Minibinder design against an Opitutaceae polyketide cyclase / dehydrase and lipid transport protein

The target was a polyketide cyclase / dehydrase and lipid transport protein from Opitutaceae, possibly a single domain of it.

Target sequence: MQTRLLTLTLAAPRATAFNFLADIENLPAWTGGLCEWVELHREGWWAYTALGELAVETKVDDIAGVIDLSLRHVSGWSLVIPLRVRSDGEGGALVHAACRQTAGLTDEHYERLFEALLTGLRELPAQLHPELAVA

Starting binder sequence: MTDEELAAMSVEDVFAYLDRVAQAPDFRPEFRQAMRALRVNRHRFTAEELARLERHAVELVARFGDDTAENRGRKRNLRQLVWAIRRYRRQ

This is the structural model for those sequences.
């Protein structure tokens, strides 16, 4: 089972980055096509992805800058993406992401998911400023 | 609609689906069809056509306030369409 690390520096303030990433509704904006859309069902949030429908769970701690994201498939495998968001000390933010492969996820599927996530995180600065592109 | 029927759609047909999402009393089925239509056709539309679709979706998001749960739900779905179009433009 693999874990890969990503680091991203953003010009956006820490609070802006944290609030955006912590909101499950924004999942499609930054996961690089891993998540096509989300829906709120009675039992919670669901992410619709190329690998199927995944139950979404987050645990957040704003003070610690922690967002622990888990996407669970009905067959039992999960994708676990812990995020840590800190100030960069200059008005921007540092985002650390880990993408953990859990039991039941093949190496091939994990590689595809990681590449999508990497692509999506490179686009995060543009998504954090939708007001400049959206009226 | 089947994927084959969706693949026959023009870019103007997709514009109409975006409008339908914005206006539907029950916007969830319309949203799902719009997402499928975009996915099926993402390679058929030109860069300029995708840019037009993005601008239109952005305008639809701006049309609604946040004052009701219905409007918040419509904006959530329309924003997801904006993100999908942006993603396809980058591919």

All structures and outcomes here were computed rather than measured, so real binding may differ.

The first variant combined R39Q, R86Y and Y88M, and predicted affinity fell far below that of the starting design. Binder R39 had formed a salt bridge with target E36, while R86 only grazed target Q127 and V134, and Y88 made no steady contact. Glutamine cannot keep that charge pairing, which may have mattered, but the variant could not be placed reliably on the target.

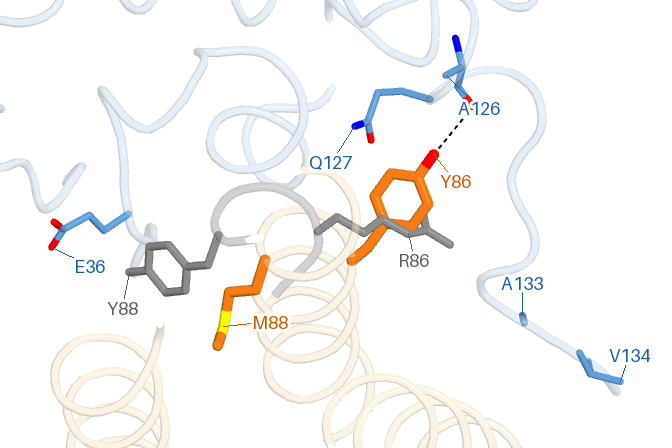
R86Y and Y88M near target E36, Q127 and V134, with old side chains in gray, new ones in orange and target residues in blue. Dashes in these pictures mark polar contacts in a single prediction; the text follows the consensus of the predictions, so the two can differ.

R28I, R32K and R86F together were predicted to impair binding severely. On the binder's third helix, R28 had hydrogen bonded to the backbone of target L40, and R32 had paired with target E39. Isoleucine has no side-chain donor, and lysine offers fewer hydrogen bonds than arginine, though without a dependable pose these remained only possible causes.

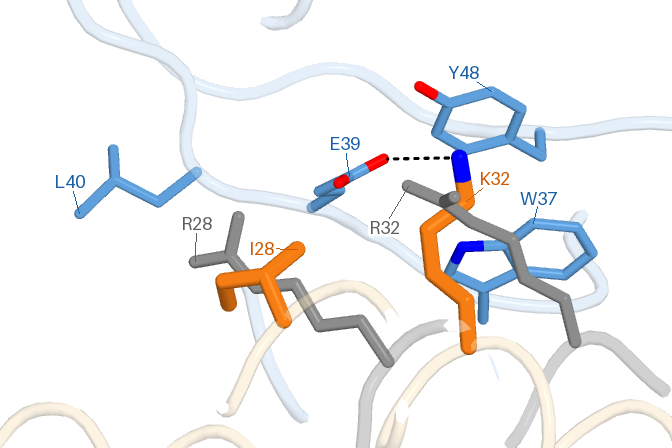
R32K and R28I near target W37, E39 and L40.

With V11I, F31L and W83Y, predicted affinity was again much lower than at the start. Binder V11 had no steady contact, but F31 had rested against target W37, and W83 had covered target E25, N26, P28 and A29. Two packing side chains thus shrank at once, and no trustworthy complex emerged to show which mattered.

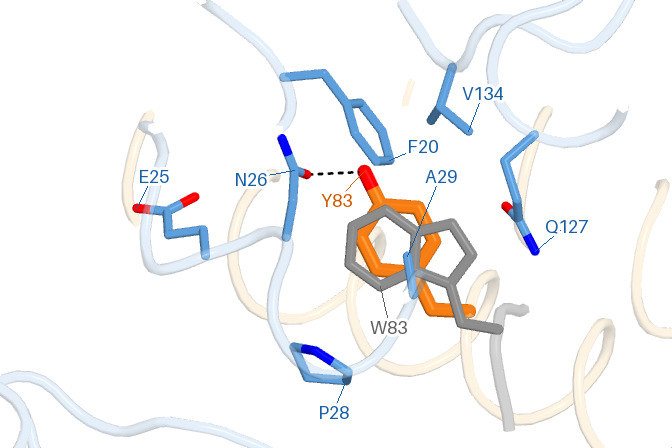
W83Y near target E25, N26, P28 and A29.

W83Q, R87K and R90K, all on the fifth helix, were predicted to be strongly deleterious. Binder R87 had lain against target G33, and R90 had formed a salt bridge with target E123. The lysines kept their charge, whereas glutamine put a polar group against the nonpolar target P28 and A29. That mismatch was plausible but unconfirmed, as the binding mode was unresolved.

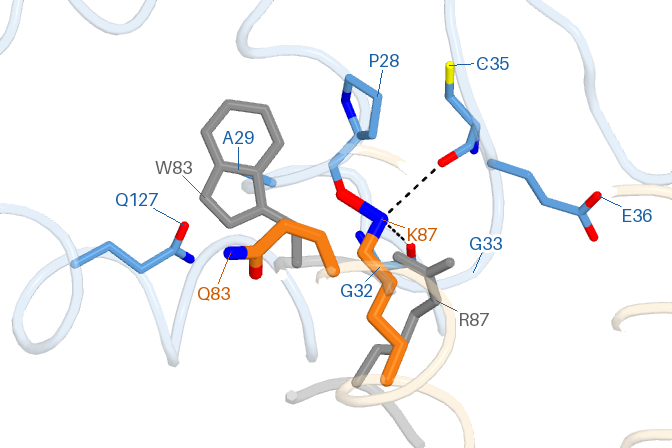
R87K and W83Q near target P28, A29 and G33.

The variant carrying E49D, H56F and N77F had lower predicted affinity than the starting design. None of these binder positions had touched the target steadily, and the variant's placement was uncertain, so the contacts did not explain the decline.

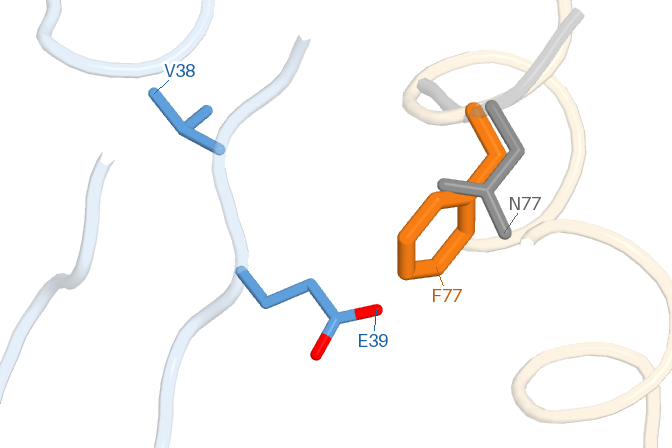
N77F near target V38 and E39.

Combining N77F with Q80Y and W83F was predicted to improve binding greatly, and this became the best design so far. Binder F77 now packed against target W37 and E39. Q80 had touched target P28 and W37 and hydrogen bonded to the V38 backbone; Y80 packed against all three and bonded to the backbone of target E25 instead. Binder R76 picked up a bond to the V38 backbone, while the smaller F83 kept only target P28 and A29. Aromatic rings seemed to suit this proline and tryptophan surface, although no single swap could be credited.

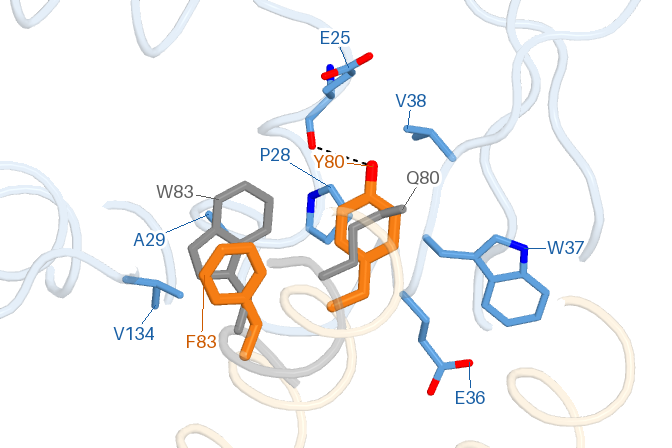
W83F and Q80Y near target E25, P28, A29, W37 and V38.

R28S, made on that new design, decreased predicted affinity. Binder R28 had by then formed a salt bridge with target E39, and serine made no steady contact. Binder F77 also lost target W37 and E39, and R76 lost its backbone bond, suggesting that a long side chain at 28 helped seat the neighboring helix.

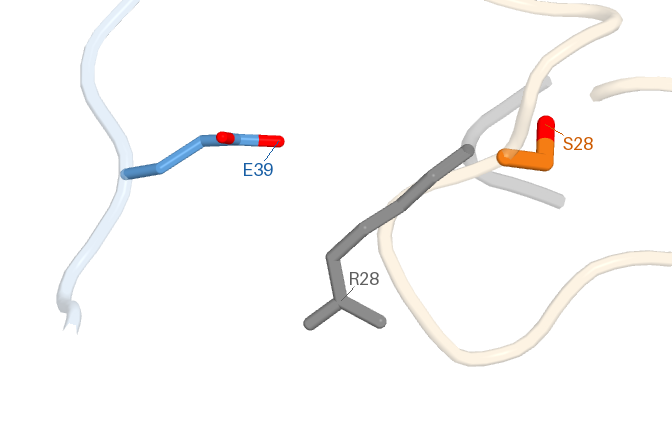
R28S near target E39.

V82I was predicted to be neutral and was not kept. Neither side chain contacted the target steadily. Binder M35 stopped packing against target E36, and binder R90 against target E123, at no evident cost.

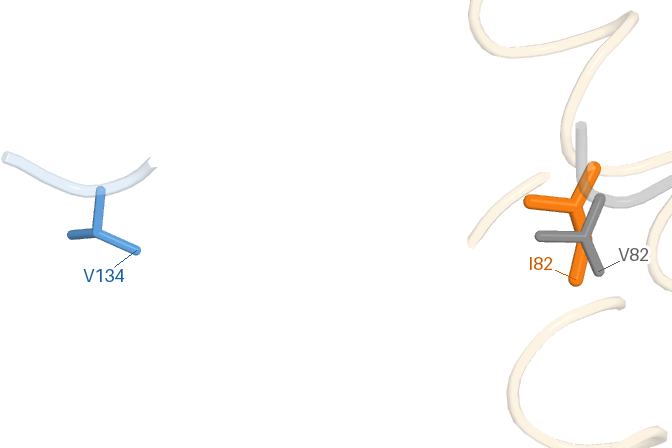
V82I near target V134.

Y80D alone lowered predicted affinity sharply relative to the best design so far. Aspartate kept target P28 but gave up W37, V38 and the bond to the E25 backbone. Binder F77 lost target E39 and binder F83 lost target P28, which a new contact between binder R87 and target G32 did not offset. A short, charged side chain probably left the tyrosine's space unfilled and may have been repelled by nearby target glutamates.

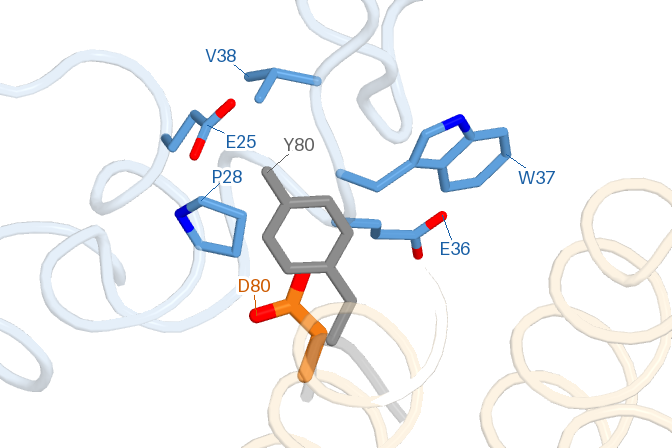
Y80D near target E25, P28, W37 and V38.

R76K, Y80N and F83L were together predicted to impair binding markedly, and the binder shifted on the target. Binder K76 formed salt bridges with target D23 and E25 but lacked the arginine's contacts with target W45 and the V38 backbone. N80 touched only target P28 and A29, and L83 lay against target A29 and Q127. Binder R28 and F77 both left target E39 for E25. The new salt bridges apparently could not replace the original fit along the target's W37 strand.

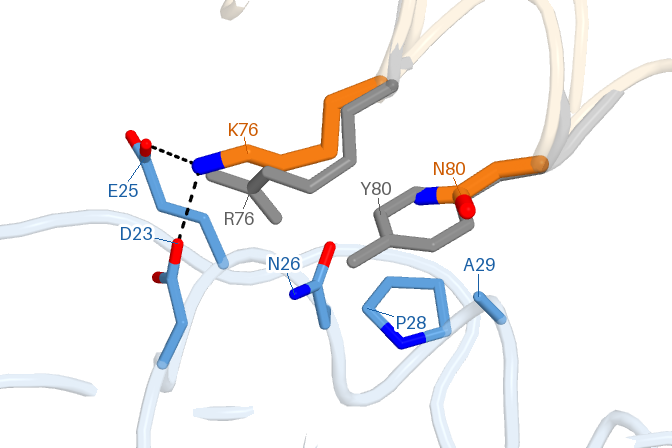
Y80N and R76K near target D23, E25, N26, P28 and A29, with the old binder laid onto the new pose.

With R28M, predicted affinity increased, and the variant took over as the best design so far. Methionine packed against target E39 in place of the arginine's salt bridge, while binder R32 still paired with that glutamate. Binder F77 lost its contact with target W37. Taken with the serine result, this suggested that position 28 needed reach more than charge.

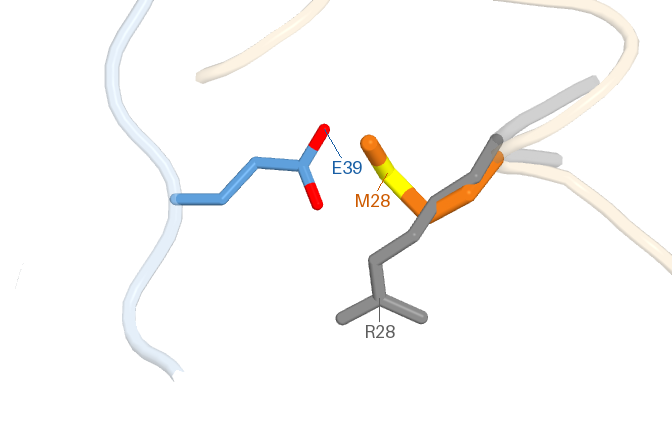
R28M near target E39.

F31M, R76M and Y80F on this updated design gave a far lower predicted affinity, with no reliable pose. The swaps removed the binder's F31 ring from target W37, the R76 group that bound target E25 and the V38 backbone, and the Y80 hydroxyl that had likely bonded to the E25 backbone. Their separate costs could not be told apart.

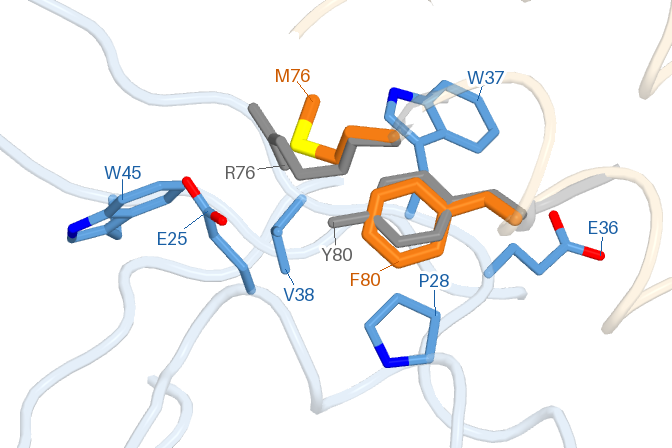
Y80F and R76M near target E25, P28, W37 and V38, with the variant laid onto the earlier design's pose.

M28V, R32L and V61I were predicted to be highly deleterious as a set. Binder V28 did not reach target E39, and L32 kept the packing on target W37 but lost the E39 salt bridge. Binder M35 came away from W37 as F77 regained it, and position 61 made no steady contact before or after. Losing the third helix's hold on E39 was the likeliest cause.

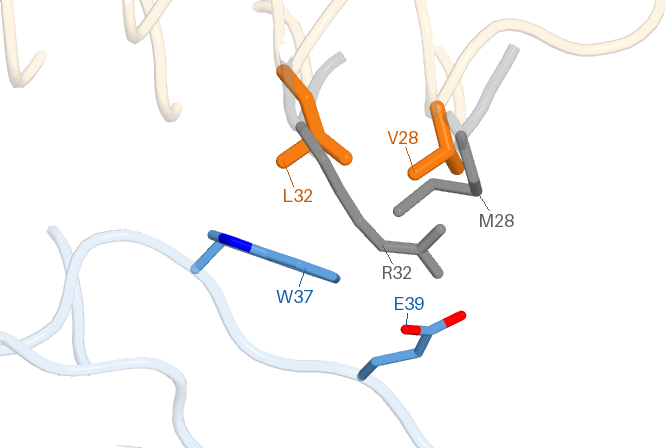
R32L and M28V near target W37 and E39.

Predicted affinity also dropped steeply with F31L, M35L and Y80N. All three original binder residues had packed against target W37, with M35 also touching target E36. Smaller or less flexible replacements may have covered the tryptophan poorly, but the modelled complex was too uncertain to tell.

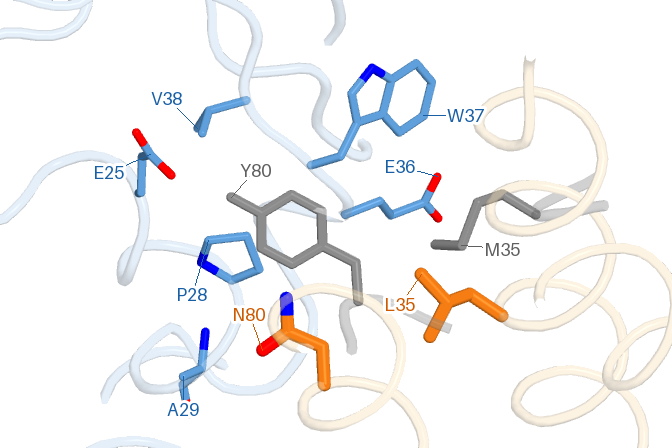
Y80N and M35L near target P28, E36, W37 and V38.

A69P left predicted affinity essentially unchanged and was not carried forward. This position on the binder's fifth helix made no steady target contact as either alanine or proline.

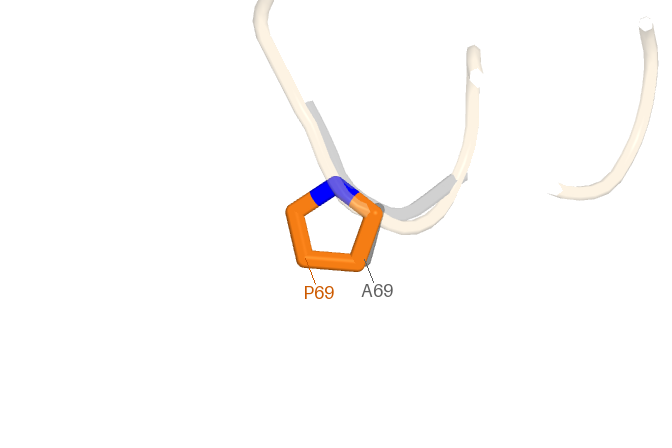
A69P, with no target residue close enough to be drawn.

F83L by itself was predicted to be neutral, so phenylalanine stayed. Leucine packed against the same target residues, P28 and A29, suggesting that an aliphatic side chain could serve here. It also made this swap an unlikely sole cause of the earlier loss with R76K and Y80N.

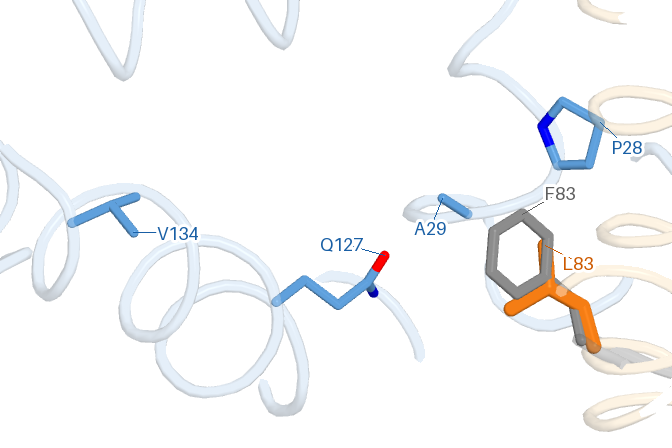
F83L near target P28 and A29.

The best design overall carried R28M, N77F, Q80Y and W83F. Its interface was modelled with confidence, and its predicted affinity was far higher than the starting design's.

Final binder sequence: MTDEELAAMSVEDVFAYLDRVAQAPDFMPEFRQAMRALRVNRHRFTAEELARLERHAVELVARFGDDTAENRGRKRFLRYLVFAIRRYRRQ

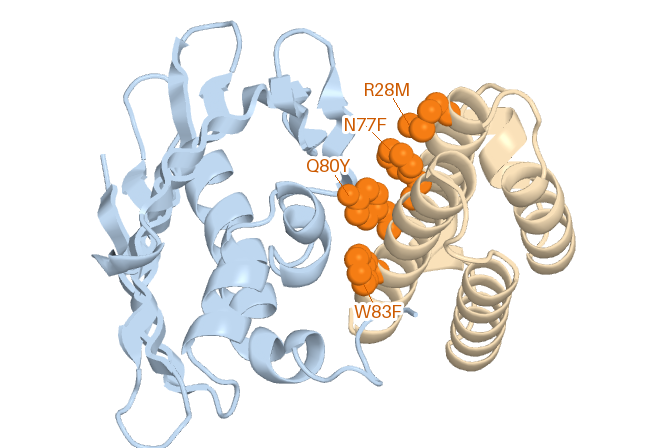
The final complex, with the target in pale blue, the binder in pale orange and side chains that differ from the start as orange spheres.

The predictions favored a binder whose third and fifth helices covered the target's E36 to E39 strand and the adjacent E25 to A29 patch. Binder position 80 bridged the two and was best served by tyrosine, which offered a ring for target P28, W37 and V38 and a donor for the E25 backbone. Position 28 favored a long side chain against target E39, with methionine ahead of arginine, and position 83 accepted phenylalanine or leucine over target P28 and A29.

Other preferences were less certain because they came only from combined swaps. They pointed to keeping binder F31 and M35 against target W37, and F77 against target E39. They also favored arginines at binder positions 32, 39, 76 and 90, paired respectively with target E39, E36, E25 and E123, and at 87 against target G33. The predictions argued against short or acidic side chains at 80, short ones at 28, and stripping several contacts from target W37 or E39 at once, while swaps at the noncontacting positions 69 and 82 offered no gain.